The target is a globin from an Alphaproteobacteria bacterium.

Target sequence: MNLDPAEKAVLRDSFAALQPYAEQASVEFYETLFELDPRLRGLFRDDLQGQGMRFMTALGLVVGLLDDPQRLQRRLQDLGRAHAAFGLTAQDYQTMSEAFYITLRQTLGPELAPEAGRAWRRAFTMMCEAMLAAGRD

Starting nanobody binder, numbered sequentially along the chain: QVQLVESGGGLVQAGGSLRLSCAASGSLLSFGIVGWYRQAPGKERELVAAININIPATYYADSVKGRFTISRDNAKNTVYLQMNSLKPEDTAVYYCAASKLFDVDPYWGQGTQVTVSS

Predicted complex (target, then binder):
Amino acid sequence: MNLDPAEKAVLRDSFAALQPYAEQASVEFYETLFELDPRLRGLFRDDLQGQGMRFMTALGLVVGLLDDPQRLQRRLQDLGRAHAAFGLTAQDYQTMSEAFYITLRQTLGPELAPEAGRAWRRAFTMMCEAMLAAGRD
Amino acid sequence: QVQLVESGGGLVQAGGSLRLSCAASGSLLSFGIVGWYRQAPGKERELVAAININIPATYYADSVKGRFTISRDNAKNTVYLQMNSLKPEDTAVYYCAASKLFDVDPYWGQGTQVTVSS
């Protein structure tokens, strides 16, 4: 995962800004995700109770390791292998990326700079590629 | 809190078979994936096999494909690992782990020892 320093700063700042609203954002993410692709509801059917925060926690792992790309790669490989049996496709990850961006905009409002949108899209693309490649190992 | 208890480990001759069980104290339907991991002495813990609780999807590491079969019985809240054609290199502590989608820290069992003698 090789993002430039400005992109890393944008990811850290926007993720930190999201944290006070994490529960609301988690609900909005799932509602948006299922609106974009109702078939994904089956993956979360029994997973909507308790902490709605696992996706946010996984993104927190990525954000927390932006300056340690070897460790980030290892953790994404482990996560991708653990998730191989979920059957997620590249399109599914793209839909999740879109749902997250919509959620980020709705939660943080018009102050969200265009740089944040592009930075998160690039981070998602890199994460998706690493996770899917690990699942094929 | 869900607790996972592994059983079925033991000593077996090379070429033999064992069946491991992972019994959950609560419903497995609240998880998306149950996996079997193993850790040999001096090595990192590695994923061996995983099963989706909600759809018919499985994963196997290349080192065990064709020899190990993971299965589930949702009514008993139990996941099984049938291990056939065992080799000495399969010797390890085997752990069951349950996780939800995007969980970075699964719930771990305490492990069961499998020893394969030559």

Every structure and binding effect described here is predicted by computation rather than measured.

## Design 1

Changing binder Thr58 to Leu and Lys100 to Arg leaves predicted affinity about the same. Position 58 only grazes target Ala85 with either side chain. Arg100 loses contact with target Asp47 and, like lysine, holds a positive charge beside target Arg54. The starting nanobody remains the parent sequence.

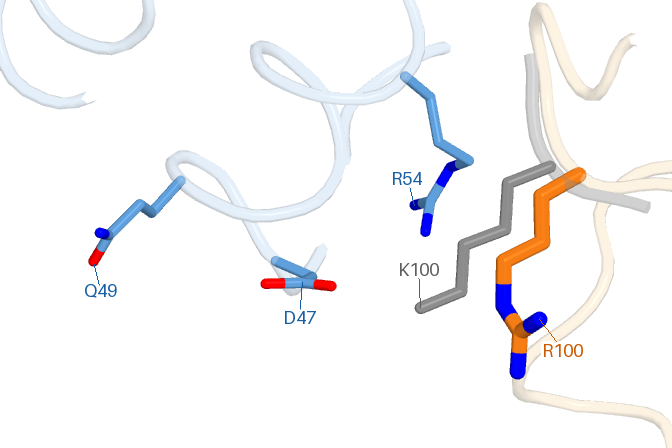
Lys100 to Arg near target Asp47, Gln49 and Arg54, with the old side chain gray, the new one orange and target residues blue. Each close-up shows one of several predicted models, with close polar atoms joined by dashes; the text follows the consensus of the predictions, so the two can differ.

## Design 2

Gly32 to Asn in CDR1 and Ala57 to Asn in CDR2 are together expected to help. Two marginal contacts become definite: Asn32 packs against target Phe86, and Asn57 hydrogen-bonds to the backbone of target Ala85, which alanine's methyl group cannot do. Binder Leu101 and Phe102 also gain contacts with target Arg54. Both replacements enter the parent sequence.

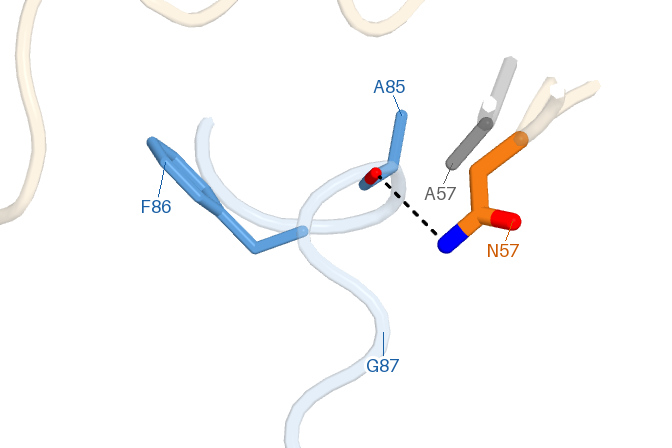
Ala57 to Asn beside target Ala85, Phe86 and Gly87.

## Design 3

With Ile33 to Leu, Asp103 to His and Val104 to Trp, the binder scores far below the parent sequence. No reliable complex is modelled. Previously, Ile33 met target Ala85 and Phe86, Asp103 formed a salt bridge with target Arg54, and Val104 rested on target Ala58 and Leu61. Lost charge pairing and excess bulk against the helix are plausible causes.

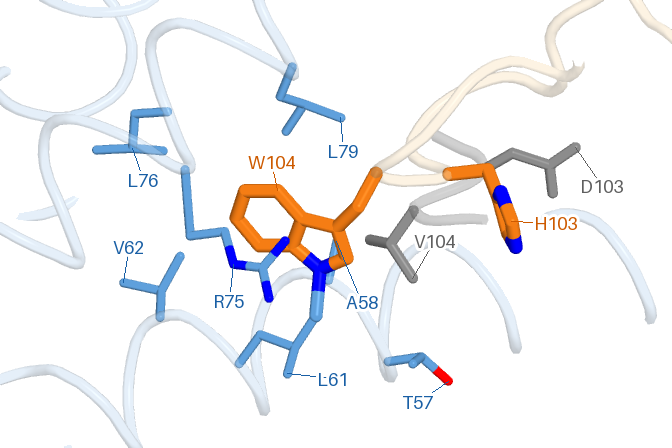
Val104 to Trp and Asp103 to His, with target Thr57, Ala58, Leu61 and Leu79.

## Design 4

Leu101 to Phe, Phe102 to Leu and Val104 to Thr together score level with the parent sequence. Phe101 leaves target Gln51 and reaches His83, Leu88 and Met96. Meanwhile, the smaller Leu102 gives up target Arg54 and Met96, and Thr104 loses target Leu61. Gains and losses may cancel, and nothing is carried forward.

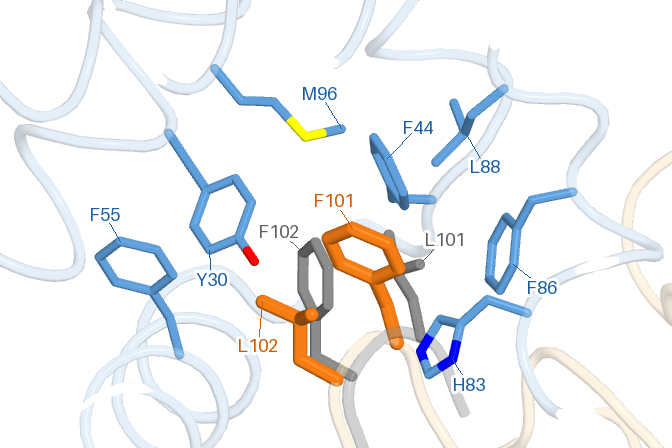
Leu101 to Phe and Phe102 to Leu among target Phe44, Phe55, His83, Leu88 and Met96.

## Design 5

Combining Leu29 to Ile, Asn57 to Gln and Phe102 to Tyr is predicted to destabilize the complex greatly. The binder cannot be placed with confidence, so explanations are tentative. Leu29 had no steady contact to lose, but the longer Gln57 may miss the hydrogen bond to target Ala85, and Tyr102 may push a hydroxyl toward nonpolar target Phe55 and Met96.

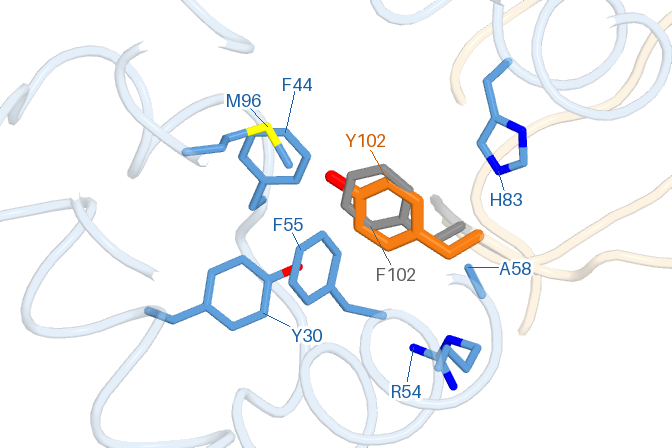
Phe102 to Tyr, with target Tyr30, Phe55, His83 and Met96.

## Design 6

Predicted affinity is lower after Ile33 to Thr, Asn54 to Gln and Phe102 to Asn. The binding geometry is unresolved. Asn54 only brushed target Arg45, whereas Ile33 and Phe102 covered hydrophobic surface, including target Phe86 and Phe55 respectively. Smaller polar side chains probably suit those surfaces poorly.

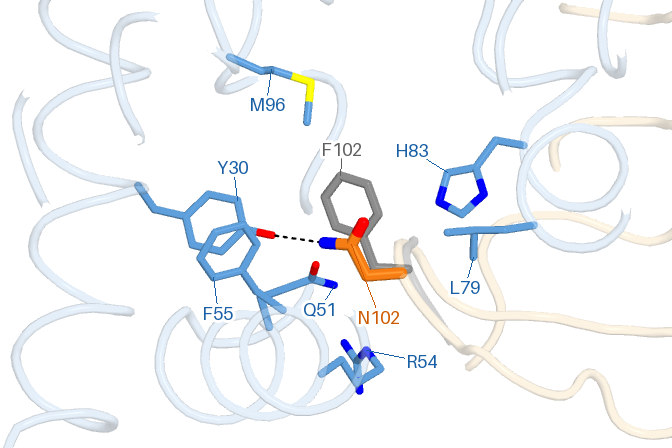
Phe102 to Asn, with target Arg54, Phe55, His83 and Met96.

## Design 7

The pairing of Leu29 to Ser with Asn52 to Asp is inferior by the score. It yields no dependable pose, and the old contacts explain little: Leu29 had no steady partner, and Asn52 lightly touched target Ala85 and Phe86. A negative charge beside those uncharged residues could be costly.

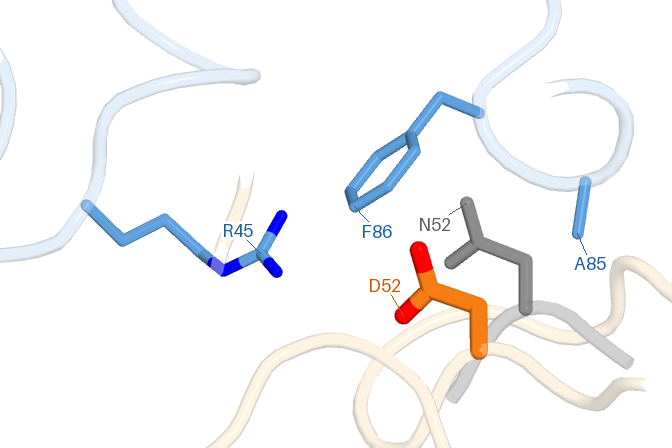
Asn52 to Asp near target Arg45, Ala85 and Phe86.

## Design 8

Lys100 to Asn with Leu101 to Phe is expected to make little difference. Asn100 stays against target Arg54 without the like charge, and Phe101 again reaches target His83, Leu88 and Met96. However, position 101 loses its backbone hydrogen bonds to target Gln51 and Arg54, perhaps offsetting these gains. The parent sequence stands.

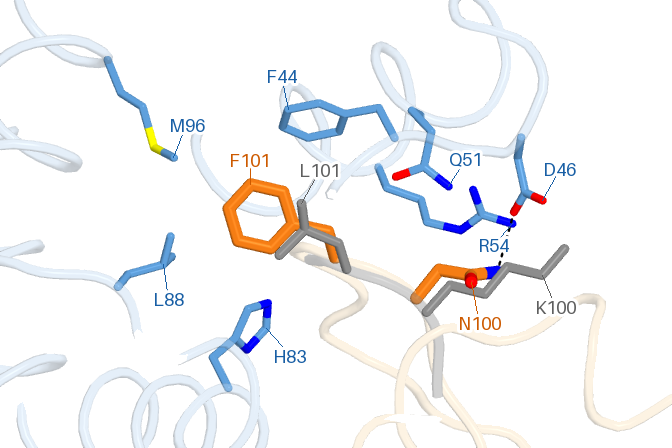
Leu101 to Phe and Lys100 to Asn, with target Phe44, Arg54, His83, Leu88 and Met96.

## Design 9

Together, Asn32 to Gln, Ile55 to Phe and Asp103 to Phe are expected to hurt severely. No trustworthy arrangement emerges. Asn32 had lain against target Phe86, while Ile55 lacked a steady contact. As in design 3, removing Asp103 sacrifices the salt bridge to target Arg54, a likely contributor that neither design isolates.

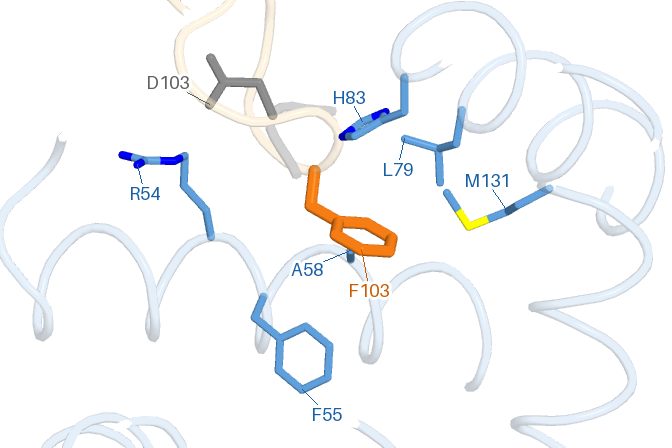
Asp103 to Phe, overlaid on the earlier design's pose, with target Arg54, Phe55, Ala58 and Leu79.

## Design 10

Asn32 to Trp and Asn54 to Gln give much lower predicted affinity. The model settles on no clear placement. Tryptophan may be too large for the space asparagine occupied beside target Phe86, although Gln54, at the fringe near target Arg45, also appeared in the unfavorable design 6.

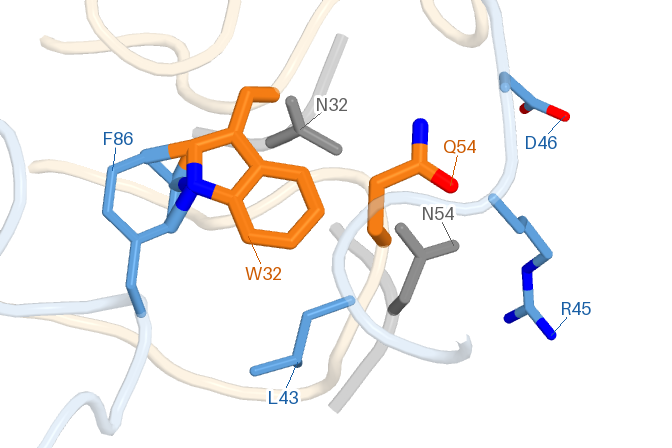
Asn32 to Trp and Asn54 to Gln near target Leu43, Arg45, Asp46 and Phe86.

## Design 11

Ser99 to Trp with Leu101 to Phe is predicted to stabilize the complex greatly. Serine scarcely reached target Ala82, whereas tryptophan packs against it and hydrogen-bonds to its backbone. Phe101 adds target His83, Leu88 and Met96 while keeping the backbone hydrogen bond to Arg54, and binder Tyr59 gains target Arg81.

Earlier designs containing Phe101 were neutral, which suggests a role for Trp99 or the combination, though Trp99 is not tested alone. Both replacements join the parent sequence.

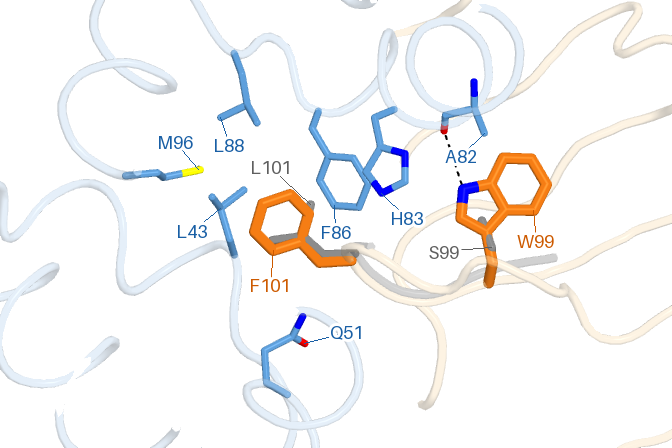
Leu101 to Phe and Ser99 to Trp, with target Ala82, His83, Phe86, Leu88 and Met96.

## Design 12

The score is essentially unchanged by Thr58 to His and Lys100 to Tyr. Position 58 still only skims target Ala85. Tyr100 removes the like charge beside target Arg54 but forfeits lysine's salt bridge to target Asp46, and binder Phe101 loses its hydrogen bond to Arg54. The trade appears even, and neither replacement is kept.

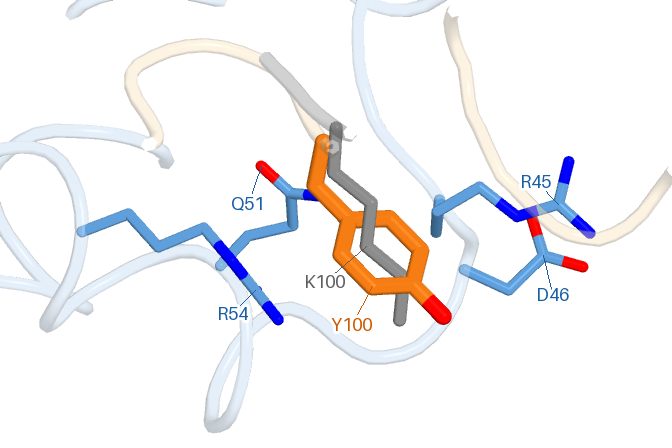
Lys100 to Tyr among target Arg45, Asp46, Gln51 and Arg54.

## Design 13

A binder carrying Leu29 to Ser, Lys100 to Leu and Phe102 to Trp scores above the parent sequence. Trp102 retains phenylalanine's contacts and extends to target Ala58, Leu79, Tyr93, Met96 and Met131, suggesting a hydrophobic pocket with room for the larger ring. Leu100 meets target Arg54 without charge repulsion, while the backbones of binder Ser29 and Phe31 gain hydrogen bonds to target Arg45.

These gains apparently outweigh losing the salt bridge to target Asp46 and binder Phe101's hydrogen bond to target Arg54. All three replacements are carried forward.

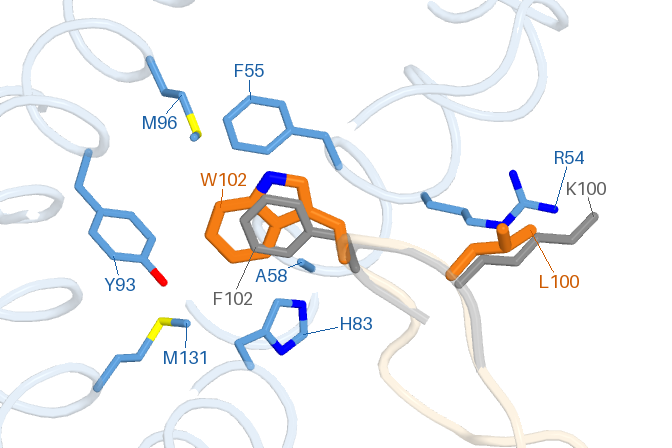
Phe102 to Trp and Lys100 to Leu, with target Arg54, Phe55, Tyr93, Met96 and Met131.

## Design 14

Tyr59 to Phe and Trp99 to Phe are jointly expected to hurt. Both positions keep their packing partners, but Phe99 lacks the indole NH and loses the hydrogen bond to target Ala82. Binder Phe31 also loses its bond to target Arg45, and Trp102 its contact with target Ala58. The missing hydrogen bonds may explain the decline, though a role for tyrosine's hydroxyl cannot be excluded.

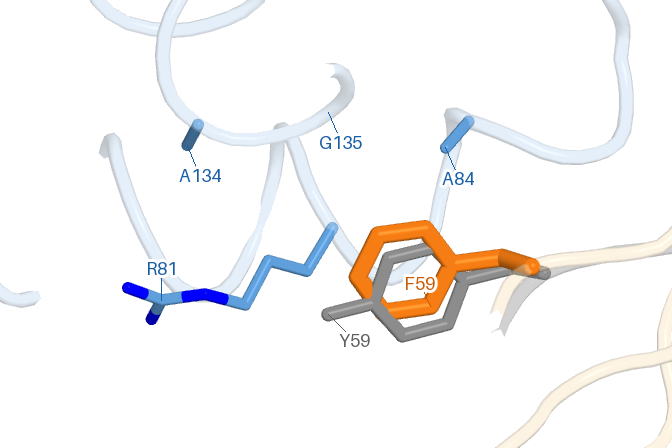
Tyr59 to Phe beside target Arg81, Ala84, Ala134 and Gly135.

## Design 15

Ser29 to Asn, Phe31 to Asp and Tyr59 to Glu lower the predicted affinity. Asn29 hydrogen-bonds to target Asp46, but Asp31 brings a like charge close to that residue. Glu59 loses tyrosine's packing against target Arg81, and binder Asn32 leaves target Phe86. A new salt bridge from binder Asp105 to target Arg75 seems insufficient compensation.

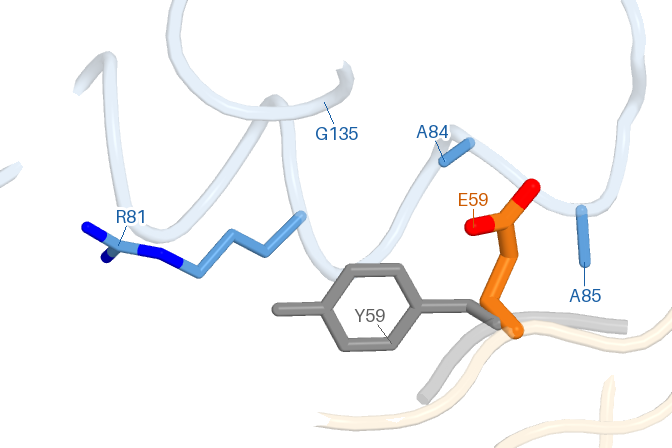
Tyr59 to Glu beside target Arg81, Ala84 and Ala85.

## Design 16

With Ser30 to Arg and Asn32 to Gln, the design roughly ties the parent sequence, which is retained. Position 30 remains in glancing contact with target Arg45. Gln32 keeps target Phe86, adds Arg45 and hydrogen-bonds to the Leu43 backbone, without evident benefit. Its tolerance here suggests that the other replacements mattered more in design 9, although that parent sequence differed.

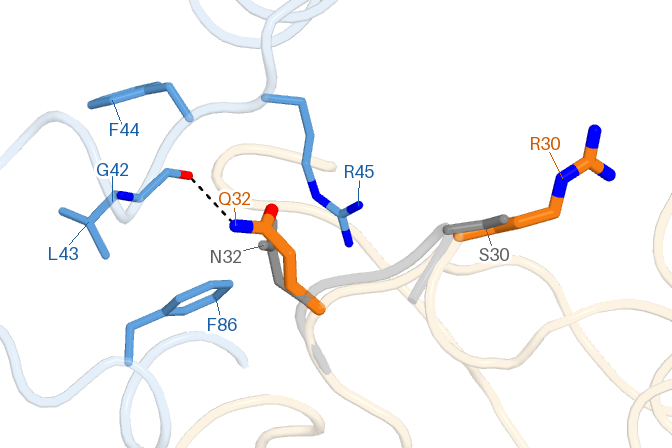
Asn32 to Gln and Ser30 to Arg near target Leu43, Arg45 and Phe86.

## Design 17

The combination of Ser29 to Gly, Tyr59 to Asn and Phe101 to Tyr is far inferior by the score. Gly29 and binder Phe31 lose their hydrogen bonds to target Arg45, and Asn59 no longer reaches target Arg81. Tyr101 loses target Leu43, Phe44, His83, Leu88 and Met96 and meets Gln51 instead, as though the largely nonpolar pocket rejects its hydroxyl. Any of these losses could contribute.

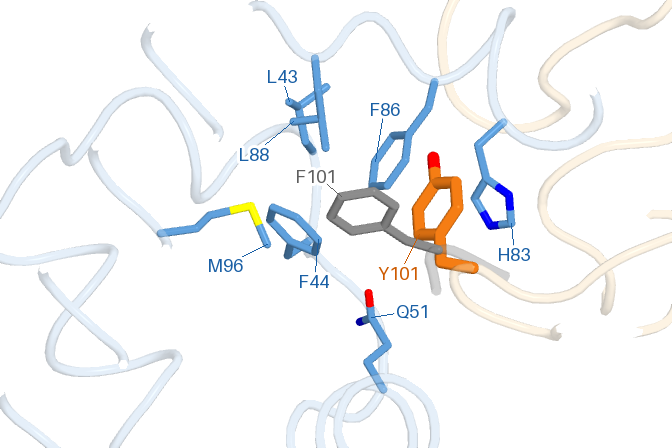
Phe101 to Tyr, with target Phe44, Gln51, His83, Phe86 and Leu88.

## What the predictions favor

Design 13 is the best overall, with a confidently modelled interface and much higher predicted affinity than the starting nanobody. It carries Leu29 to Ser, Gly32 to Asn, Ala57 to Asn, Ser99 to Trp, Lys100 to Leu, Leu101 to Phe and Phe102 to Trp.

Final sequence: QVQLVESGGGLVQAGGSLRLSCAASGSLSSFNIVGWYRQAPGKERELVAAININIPNTYYADSVKGRFTISRDNAKNTVYLQMNSLKPEDTAVYYCAAWLFWDVDPYWGQGTQVTVSS

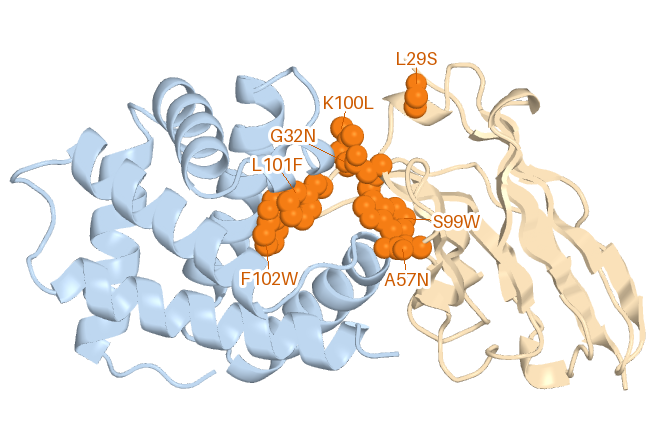
The final complex, with the target pale blue, the binder pale orange and side chains that differ from the start as orange spheres.

The predictions favor an interface centered on aromatic CDR3 residues: Phe101 against target Phe44, Phe86 and Leu88, Trp102 against target Phe55, Met96 and Met131, and Trp99 hydrogen-bonded to target Ala82. Acidic Asp103 pairs with target Arg54, and compact Val104 meets target Ala58. Binder position 100 tolerates varied side chains.

Around this core, the favored binder offers Asn52 and Asn57 to the backbone of target Ala85, Asn32 and Ile33 to target Phe86, the Tyr59 ring to target Arg81, and its CDR1 backbone to target Arg45.

Because replacements came in groups, individual cautions remain inferences. The predictions argue against polar or hydroxyl-bearing side chains at binder positions 101 and 102, very bulky ones at 32 and 104, acids at 31 and 52, and giving up Tyr59, Trp99 or Asp103.